# Fitting a nanobody to a glutamine amidotransferase domain

The surface this nanobody covers has two neighbouring parts. In one, a helix and a strand form a largely nonpolar patch beside a tyrosine. In the other, loops and short helical stretches carry a run of aspartates and glutamates, interspersed with glycine, valine and proline. Both belong to the target, a glutamine amidotransferase domain-containing protein.

Target sequence: MSLCHLTVFEAPFNVDARNLPPNDPERARAFVESFEGIEAVLEDLGPRSAQTPLPSAARSDLDIVHAAAWGGMLSIVTPAFATDGNDEPLRSAAKELRERFPDARIVGRVSYHGGMEHTENIVWLPDGAMFHASGWPGDEPFVISGDPRAVIASLDLRGWMVDNAGVDLDEPANEVYWAGLGGLALGHSDPWGWEEMETTAFRVRHSEDAVRDMESLYFV

The binder is a single antibody domain (VHH) of 122 residues, and all three of its binding loops, CDR1, CDR2 and CDR3, reach this surface.

Starting sequence: QVQLVESGGALVQPGGSLRLSCAASGFTSNTIMFRWYRQAPGKEREWVAGIRYRDGRISYEDSVEGRFTISRDDARNTVYLQMNSLKPEDTAVYYCTKMEANPWSYRPDTYWGQGTQVTVSS

Predicted structure:
């Protein structure tokens, strides 16, 4: 089972997610079509709760993504972002979004269980502050790029806020709860905790390279 | 369903000792940490001590370091706070908390017990 979110959103920040505009399936489709690893959207499969995981029963389920456009917040959930450390599809996608949306916050999280949990977390802020953390919790190695302390400073977070998010940067990198910094960047706008938040499921055709990578990860 | 029950609070003289217990419904792989907080009358709730689940790393608020010890017993699903050299300033309701990773949200879930009263006076 994998969990693979990437969200891009502009001000105003910290709007309660449940007060965001309803999901717009046409804008969600356009967002899915904009990713380099997706060649085409083949079918709109209808609405899903934001709490509905991607299906994982069959090989063809790798062609299903969820996406949403809640006003100024765009989000995609795709198995194509997972990796076991060979490349960085989440970071590459976030970099493209950064170029397209220079005034946005970008927050991504990947968790992949292929015997051990591999995780990635990324936060990229408009002023350029960012971090990317990739590794296996409780194990080594963990690769950190950017500066998570710069992200904390840019978000103007007090120490008690960081502590309450479960984050302690004085810990070894493989013990830090990196998702908590993503949560602080999303703030009250975090859509994933609410079943009433709606996404649209799409069947897509992935690029040949994305198919190869997913097959080697999920089925070898 | 997570449940936390604190016990061991009492009236004690300055310089005395108490051991607080926090019985948890279970230690799970998604547990991030346990913490003790306290709240004195008319004051804000303050952090006292914490213990990380995976590696057992411990931290203390400055005024209790060297006097208080946090520990855990995984077989009994219990977290402890041993309080030595108690001062009147330690008088408070003490709360145990458990922080868990949330697979559906970036924000962790934090659960609180009902608290146990510690009173230090002569």
């Amino acid at each position: 089972m994998s969990l693979c979110h990437l969200t891009v959103f502009e001000a105003p920040f910290n709007v309660d997610a449940r007060n965001l505009p309803p999901n717009d399936p046409e804008r969600a489709r356009a967002f899915v079509e904009s990713f380099e690893g997706i060649e085409a959207v083949l079918e709109d499969l209808g609405p899903r709760s934001a709490q509905t995981p991607l299906p994982s029963a069959a090989r063809s389920d790798l062609d299903i993504v969820h996406a949403a456009a809640w006003g100024g917040m765009l989000s995609i959930v795709t198995p194509a972002f997972a990796t076991d450390g060979n490349d960085e599809p989440l970071r590459s996608a976030a970099k493209e979004l950064r170029e397209r949306f220079p005034d946005a916050r970008i927050v991504g999280r990947v968790s992949y269980h292929g015997g051990m949990e591999h995780t990635e977390n990324i936060v990229w802020l408009p002023d350029g502050a960012m971090f990317h953390a990739s590794g296996w919790p409780g194990d080594e190695p963990f690769v950190i790029s950017g500066d998570p302390r710069a992200v904390i400073a840019s978000l103007d977070l007090r120490g008690w806020m960081v502590d309450n998010a479960g984050v302690d940067l004085d810990e070894p990198a493989n013990e830090v709860y990196w998702a908590g910094l993503g949560g602080l960047a999303l703030g009250h706008s975090d859509p994933w905790g609410w079943e009433e938040m709606e996404t649209t499921a799409f069947r897509v055709r992935h690029s040949e390279d994305a198919v190869r990578d997913m097959e080697s990860l999920y089925f070898v | 369903q997570v449940q936390l029950v604190e016990s061991g609070g009492a009236l004690v003289q300055p310089g005395g000792s108490l051991r607080l217990s926090c019985a948890a419904s279970g230690f799970t792989s998604n547990t991030i940490m346990f913490r003790w907080y306290r709240q004195a009358p008319g004051k804000e709730r303050e952090w006292v001590a914490g213990i990380r689940y995976r590696d057992g790393r411990i931290s203390y608020e400055d005024s209790v370091e060297g006097r208080f010890t946090i520990s855990r017993d995984d077989a009994r699903n219990t977290v402890y706070l041993q309080m030595n050299s108690l001062k009147p300033e330690d008088t408070a309701v003490y709360y145990c908390t458990k922080m868990e990773a949330n697979p559906w949200s970036y924000r962790p879930d934090t659960y609180w017990g009902q608290g146990t009263q510690v009173t230090v006076s002569s």

Residues are numbered sequentially along each chain, with no antibody numbering scheme. All structures and binding outcomes here come from computer prediction, and none has been measured. Each variant makes one substitution in the parent, meaning the best design up to that point, and is compared with it.

## CDR3 and CDR1 around target N164 and Y177

Predicted affinity for the M99F variant goes down. In the parent, M99 of CDR3 rests against target N164. Methionine is slim and flexible, so a rigid phenyl ring may fit the same space poorly. That is an inference from the parent's structure, since the variant cannot be placed on the target with confidence.

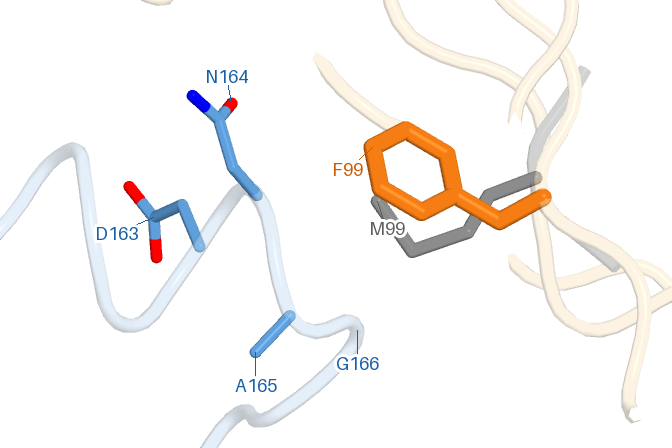
M99F beside target D163, N164, A165 and G166, with the old side chain in gray, the new one in orange and target residues in blue. These views use one predicted model apiece and draw its polar contacts as dashes; the description keeps to bonds found in a majority of the models.

Relative to the parent, R107N seems to disfavor complex formation in the model. This CDR3 arginine only grazes target Y177, G187 and D190, and no reliable arrangement emerges with asparagine. Such light contacts explain little, though a positive charge may be useful near an acidic surface even without a salt bridge.

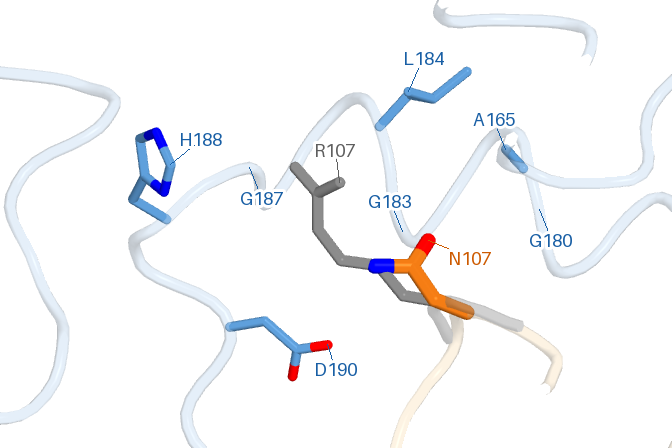
R107N with nearby target residues, including G183, G187 and D190.

The P108T variant is expected to bind less strongly than the parent. Binder P108 sits against target A165 and Y177, while the threonine version has an uncertain position. Proline offers a nonpolar ring and restricts its own backbone, so the substitution may both disturb the packing and loosen CDR3.

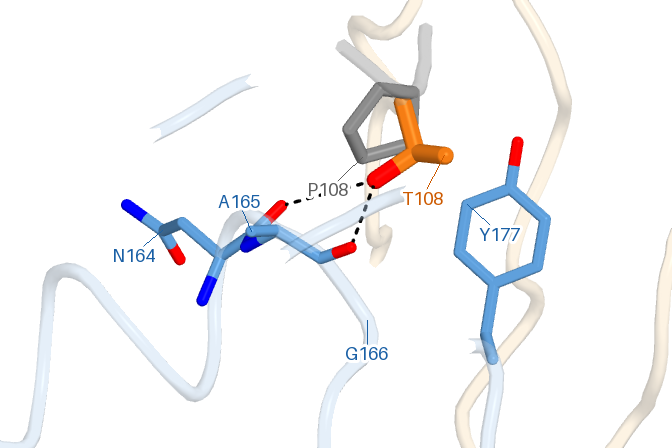
P108T next to target N164, A165, G166 and Y177.

For R35Y, in CDR1, the prediction is weakened binding. The arginine donates a hydrogen bond to the backbone of target D163. Tyrosine can donate one too, but its stiff ring may be unable to bring the hydroxyl to the same spot. The modelled complex is too uncertain to check this.

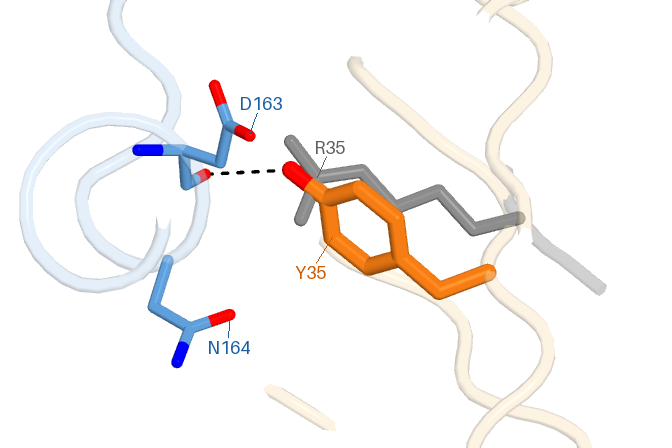
R35Y near target D163 and N164.

## CDR3 along the target helix

Computed affinity falls with R107G. Glycine removes the side chain that brushes target Y177, G187 and D190, and the variant has no well-defined placement. Extra backbone freedom could contribute, but the loss of arginine's charge and reach is an explanation that would cover both asparagine and glycine.

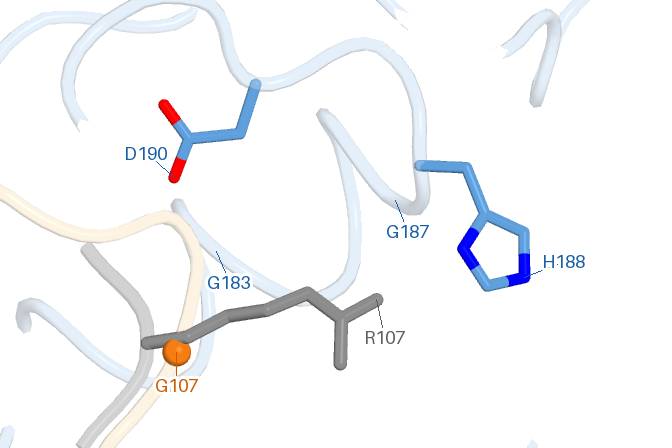
R107G laid onto the parent's pose, with target G183, G187, H188 and D190.

Compared with the parent, Y106R is predicted to disfavor complex formation by a large margin. Binder Y106 nestles among target V107 and R109 on the strand, A179, G182, G183 and L186 on the helix, and W192. It also hydrogen bonds to the backbone of target R109, and its own backbone bonds to target Y177.

The small alanine and glycine residues let a flat ring lie close to the helix. Arginine would put a flexible, charged group in this mostly nonpolar site, next to the target's own R109. No dependable complex is obtained, and the size of the loss suggests that Y106 is an anchor.

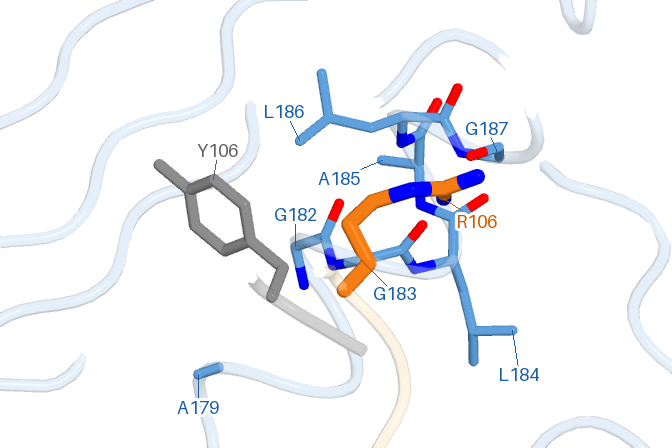
Y106R overlaid on the parent's pose, with target residues including A179, G182, G183 and L186.

## The edges of CDR2 and CDR3

With R57K, the nanobody is modelled as binding less strongly than the parent. R57 of CDR2 makes only glancing contact with target D170, and where the lysine variant sits is unclear. Lysine keeps the positive charge, so charge alone does not account for the result, and the contacts offer little more.

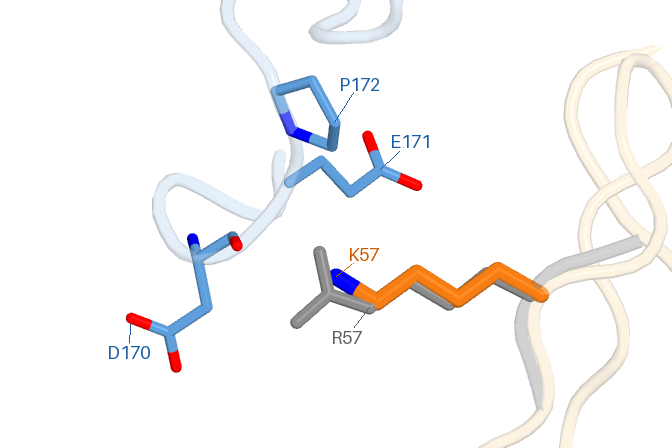
R57K laid onto the parent's pose near target D170, E171 and P172.

The computed verdict on N102Y, in CDR3, is weaker binding. N102 hydrogen bonds to target R109 through its backbone, which tyrosine could do in principle. The variant gives no trustworthy structure, but one possibility is that a bulky ring disturbs the loop shape that presents this backbone.

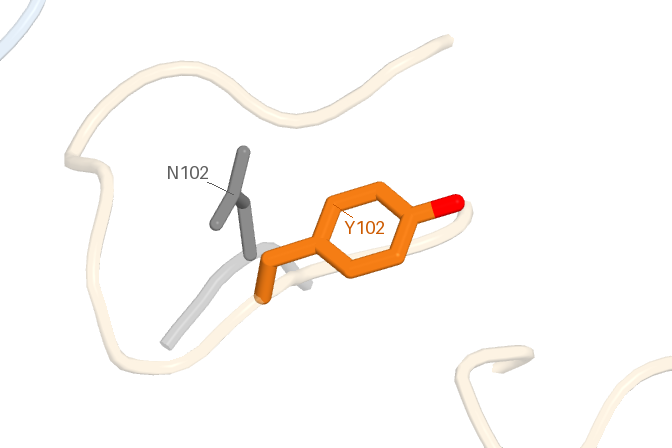
N102Y on the binder, with no target residue close enough to be drawn.

Predicted affinity drops for R57A. Alanine lacks the long side chain that skims target D170, and the binding geometry is left unresolved. Together with the lysine result, this hints that arginine's length or its broad guanidinium group matters more than its faint contact suggests. The starting design remains the parent.

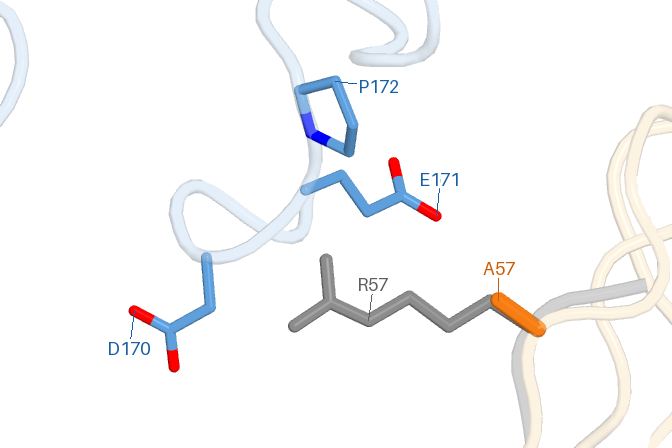
R57A superimposed on the parent's pose beside target D170, E171 and P172.

## CDR2 and the acidic loop

Relative to the parent, R54F appears to favor complex formation in the prediction. Binder R54 lies against target E175 without forming a salt bridge. Phenylalanine keeps that contact and adds one with target P172. Aromatic rings pack well on proline and on the carbon stem of glutamate, so this position probably benefits more from a flat nonpolar face than from a charge. R54F is carried forward.

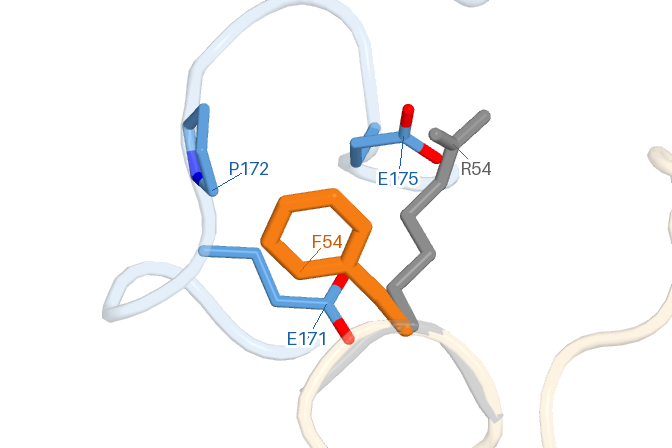
R54F with target E171, P172 and E175, the old binder laid onto the new pose.

Made in this new parent, R57K is expected to bind less strongly. R57 now forms a salt bridge with target D168, whereas lysine pairs with target D170. Nearby, binder R52 loses a salt bridge with target D163 and comes to rest on target E171. Lysine thus falls short in both backgrounds, here perhaps because it rearranges the local charge pairs.

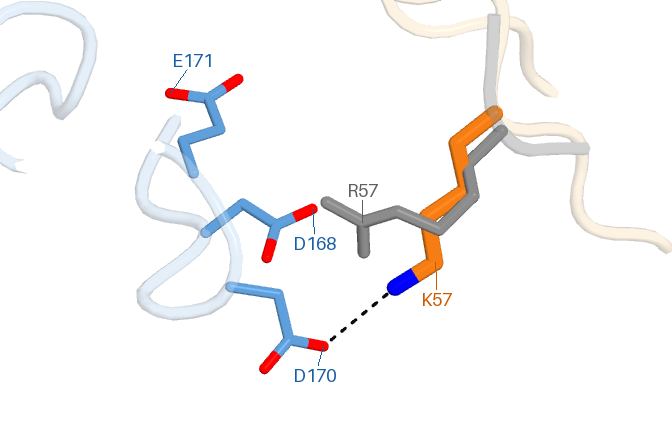
R57K among target D168, D170 and E171.

## The CDR3 tip and the target strands

For N102S, the prediction is improved binding. The parent's N102 makes backbone hydrogen bonds to target R109 and Y177. Serine keeps only the bond to R109, and binder P103 also loses a backbone hydrogen bond to target S111, so the contacts do not explain the gain. A small side chain may simply suit this turn, which would fit the poorer result with tyrosine. N102S joins R54F in the parent.

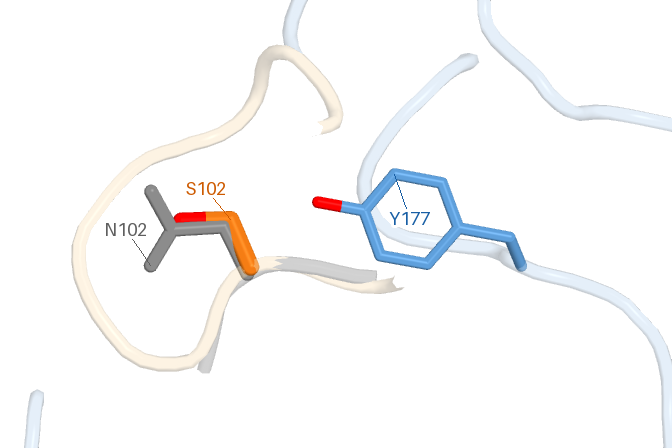
N102S beside target Y177.

Computed affinity stays about the same with W104T. The binder's tryptophan leans on target M1, while threonine only brushes target L3, H5 and R109, and binder Y106 gains contact with target G108. Either the large ring contributes little or these small adjustments offset its loss. The parent keeps W104.

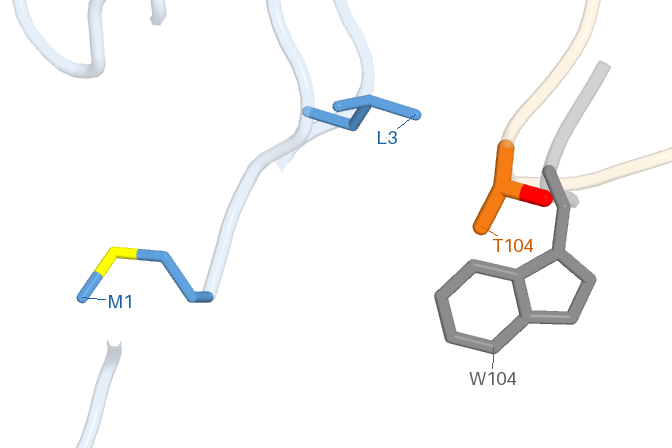
W104T near target M1 and L3.

## The flanks at target G166 and the N-terminus

Against the parent, R52W is predicted to favor complex formation. This CDR2 arginine looks well employed: it hydrogen bonds to the backbone of target G166, lies against D168 and forms salt bridges with D168 and E171. Tryptophan gives up those polar bonds and spreads across target D163, G166, V167 and D168.

Its neighbours adjust as well. Binder F54 gains contact with target E171, and binder R57 gains a salt bridge with target D163, although binder D55 ends up near the like charge of target D168. Exposed salt bridges compete with water, so broad packing and the new R57 pairing plausibly outweigh what is lost. R52W is carried forward.

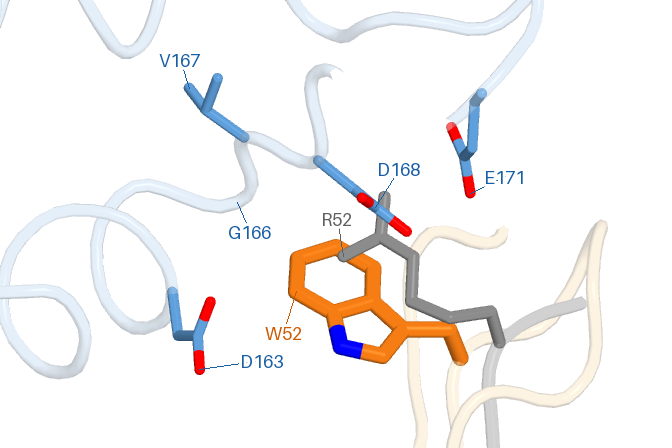
R52W with target D163, G166, V167, D168 and E171.

The W104Y variant is expected to bind about as strongly as the parent. Tyrosine gives up the packing against target M1 and just reaches target L3. Since threonine also makes little difference, the M1 contact seems dispensable. The substitution is not kept.

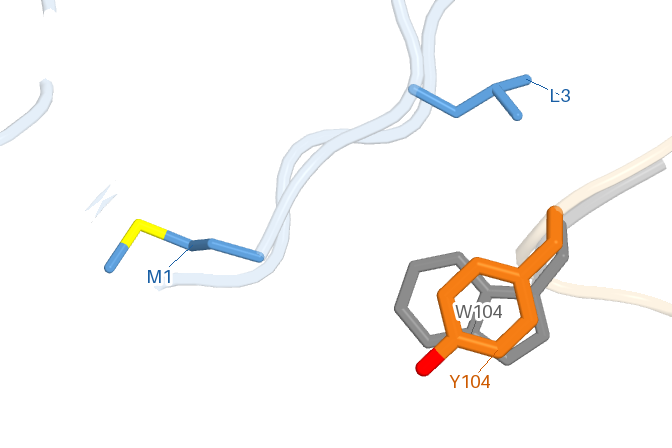
W104Y alongside target M1 and L3.

## The whole interface

The best design combines R52W, R54F and N102S, and its predicted binding is far better than that of the starting nanobody. Its interface is modelled with confidence.

Final sequence: QVQLVESGGALVQPGGSLRLSCAASGFTSNTIMFRWYRQAPGKEREWVAGIWYFDGRISYEDSVEGRFTISRDDARNTVYLQMNSLKPEDTAVYYCTKMEASPWSYRPDTYWGQGTQVTVSS

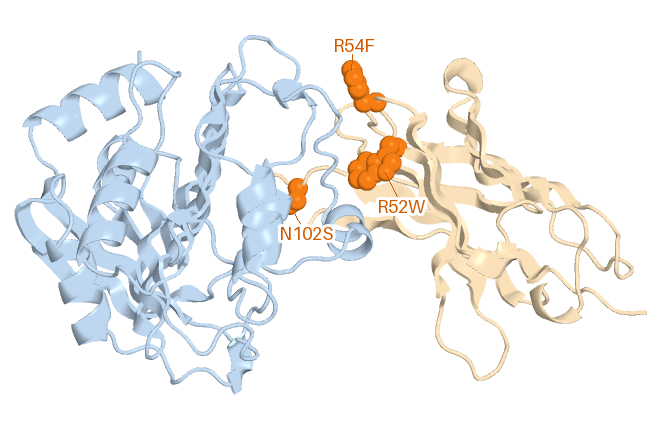
The final complex, with the target in pale blue, the binder in pale orange and the side chains of W52, F54 and S102 as orange spheres.

On the target's helix and strand, the predictions favor a binder built around Y106, its ring lying in the nonpolar patch. Binder S102 and S105 support it with backbone hydrogen bonds to target R109 and Y177, while binder I32, A101 and P108 pack around that target tyrosine. Among the residues compared, small serine does best at 102 and proline at 108. Near target N164, the preference is for flexible M99 and for R35, which hydrogen bonds to N164 in the final complex. Position 104 tolerates both threonine and tyrosine.

Along the acidic stretch, the predictions favor a mix of packing and charge: aromatic rings at binder positions 52 and 54, and arginine at 57 to pair with target D163 and D168. Binder D55 sits near target D168 and E171, a possible repulsion that no variant tests.

The changes to avoid, as modelled, are arginine in place of Y106 above all, then the bulky rings tried at 35, 99 and 102, and the loss of P108, R57 or R107. An acidic target does not call for arginine everywhere: at 52 and 54, a ring that covers the surface is predicted to do better.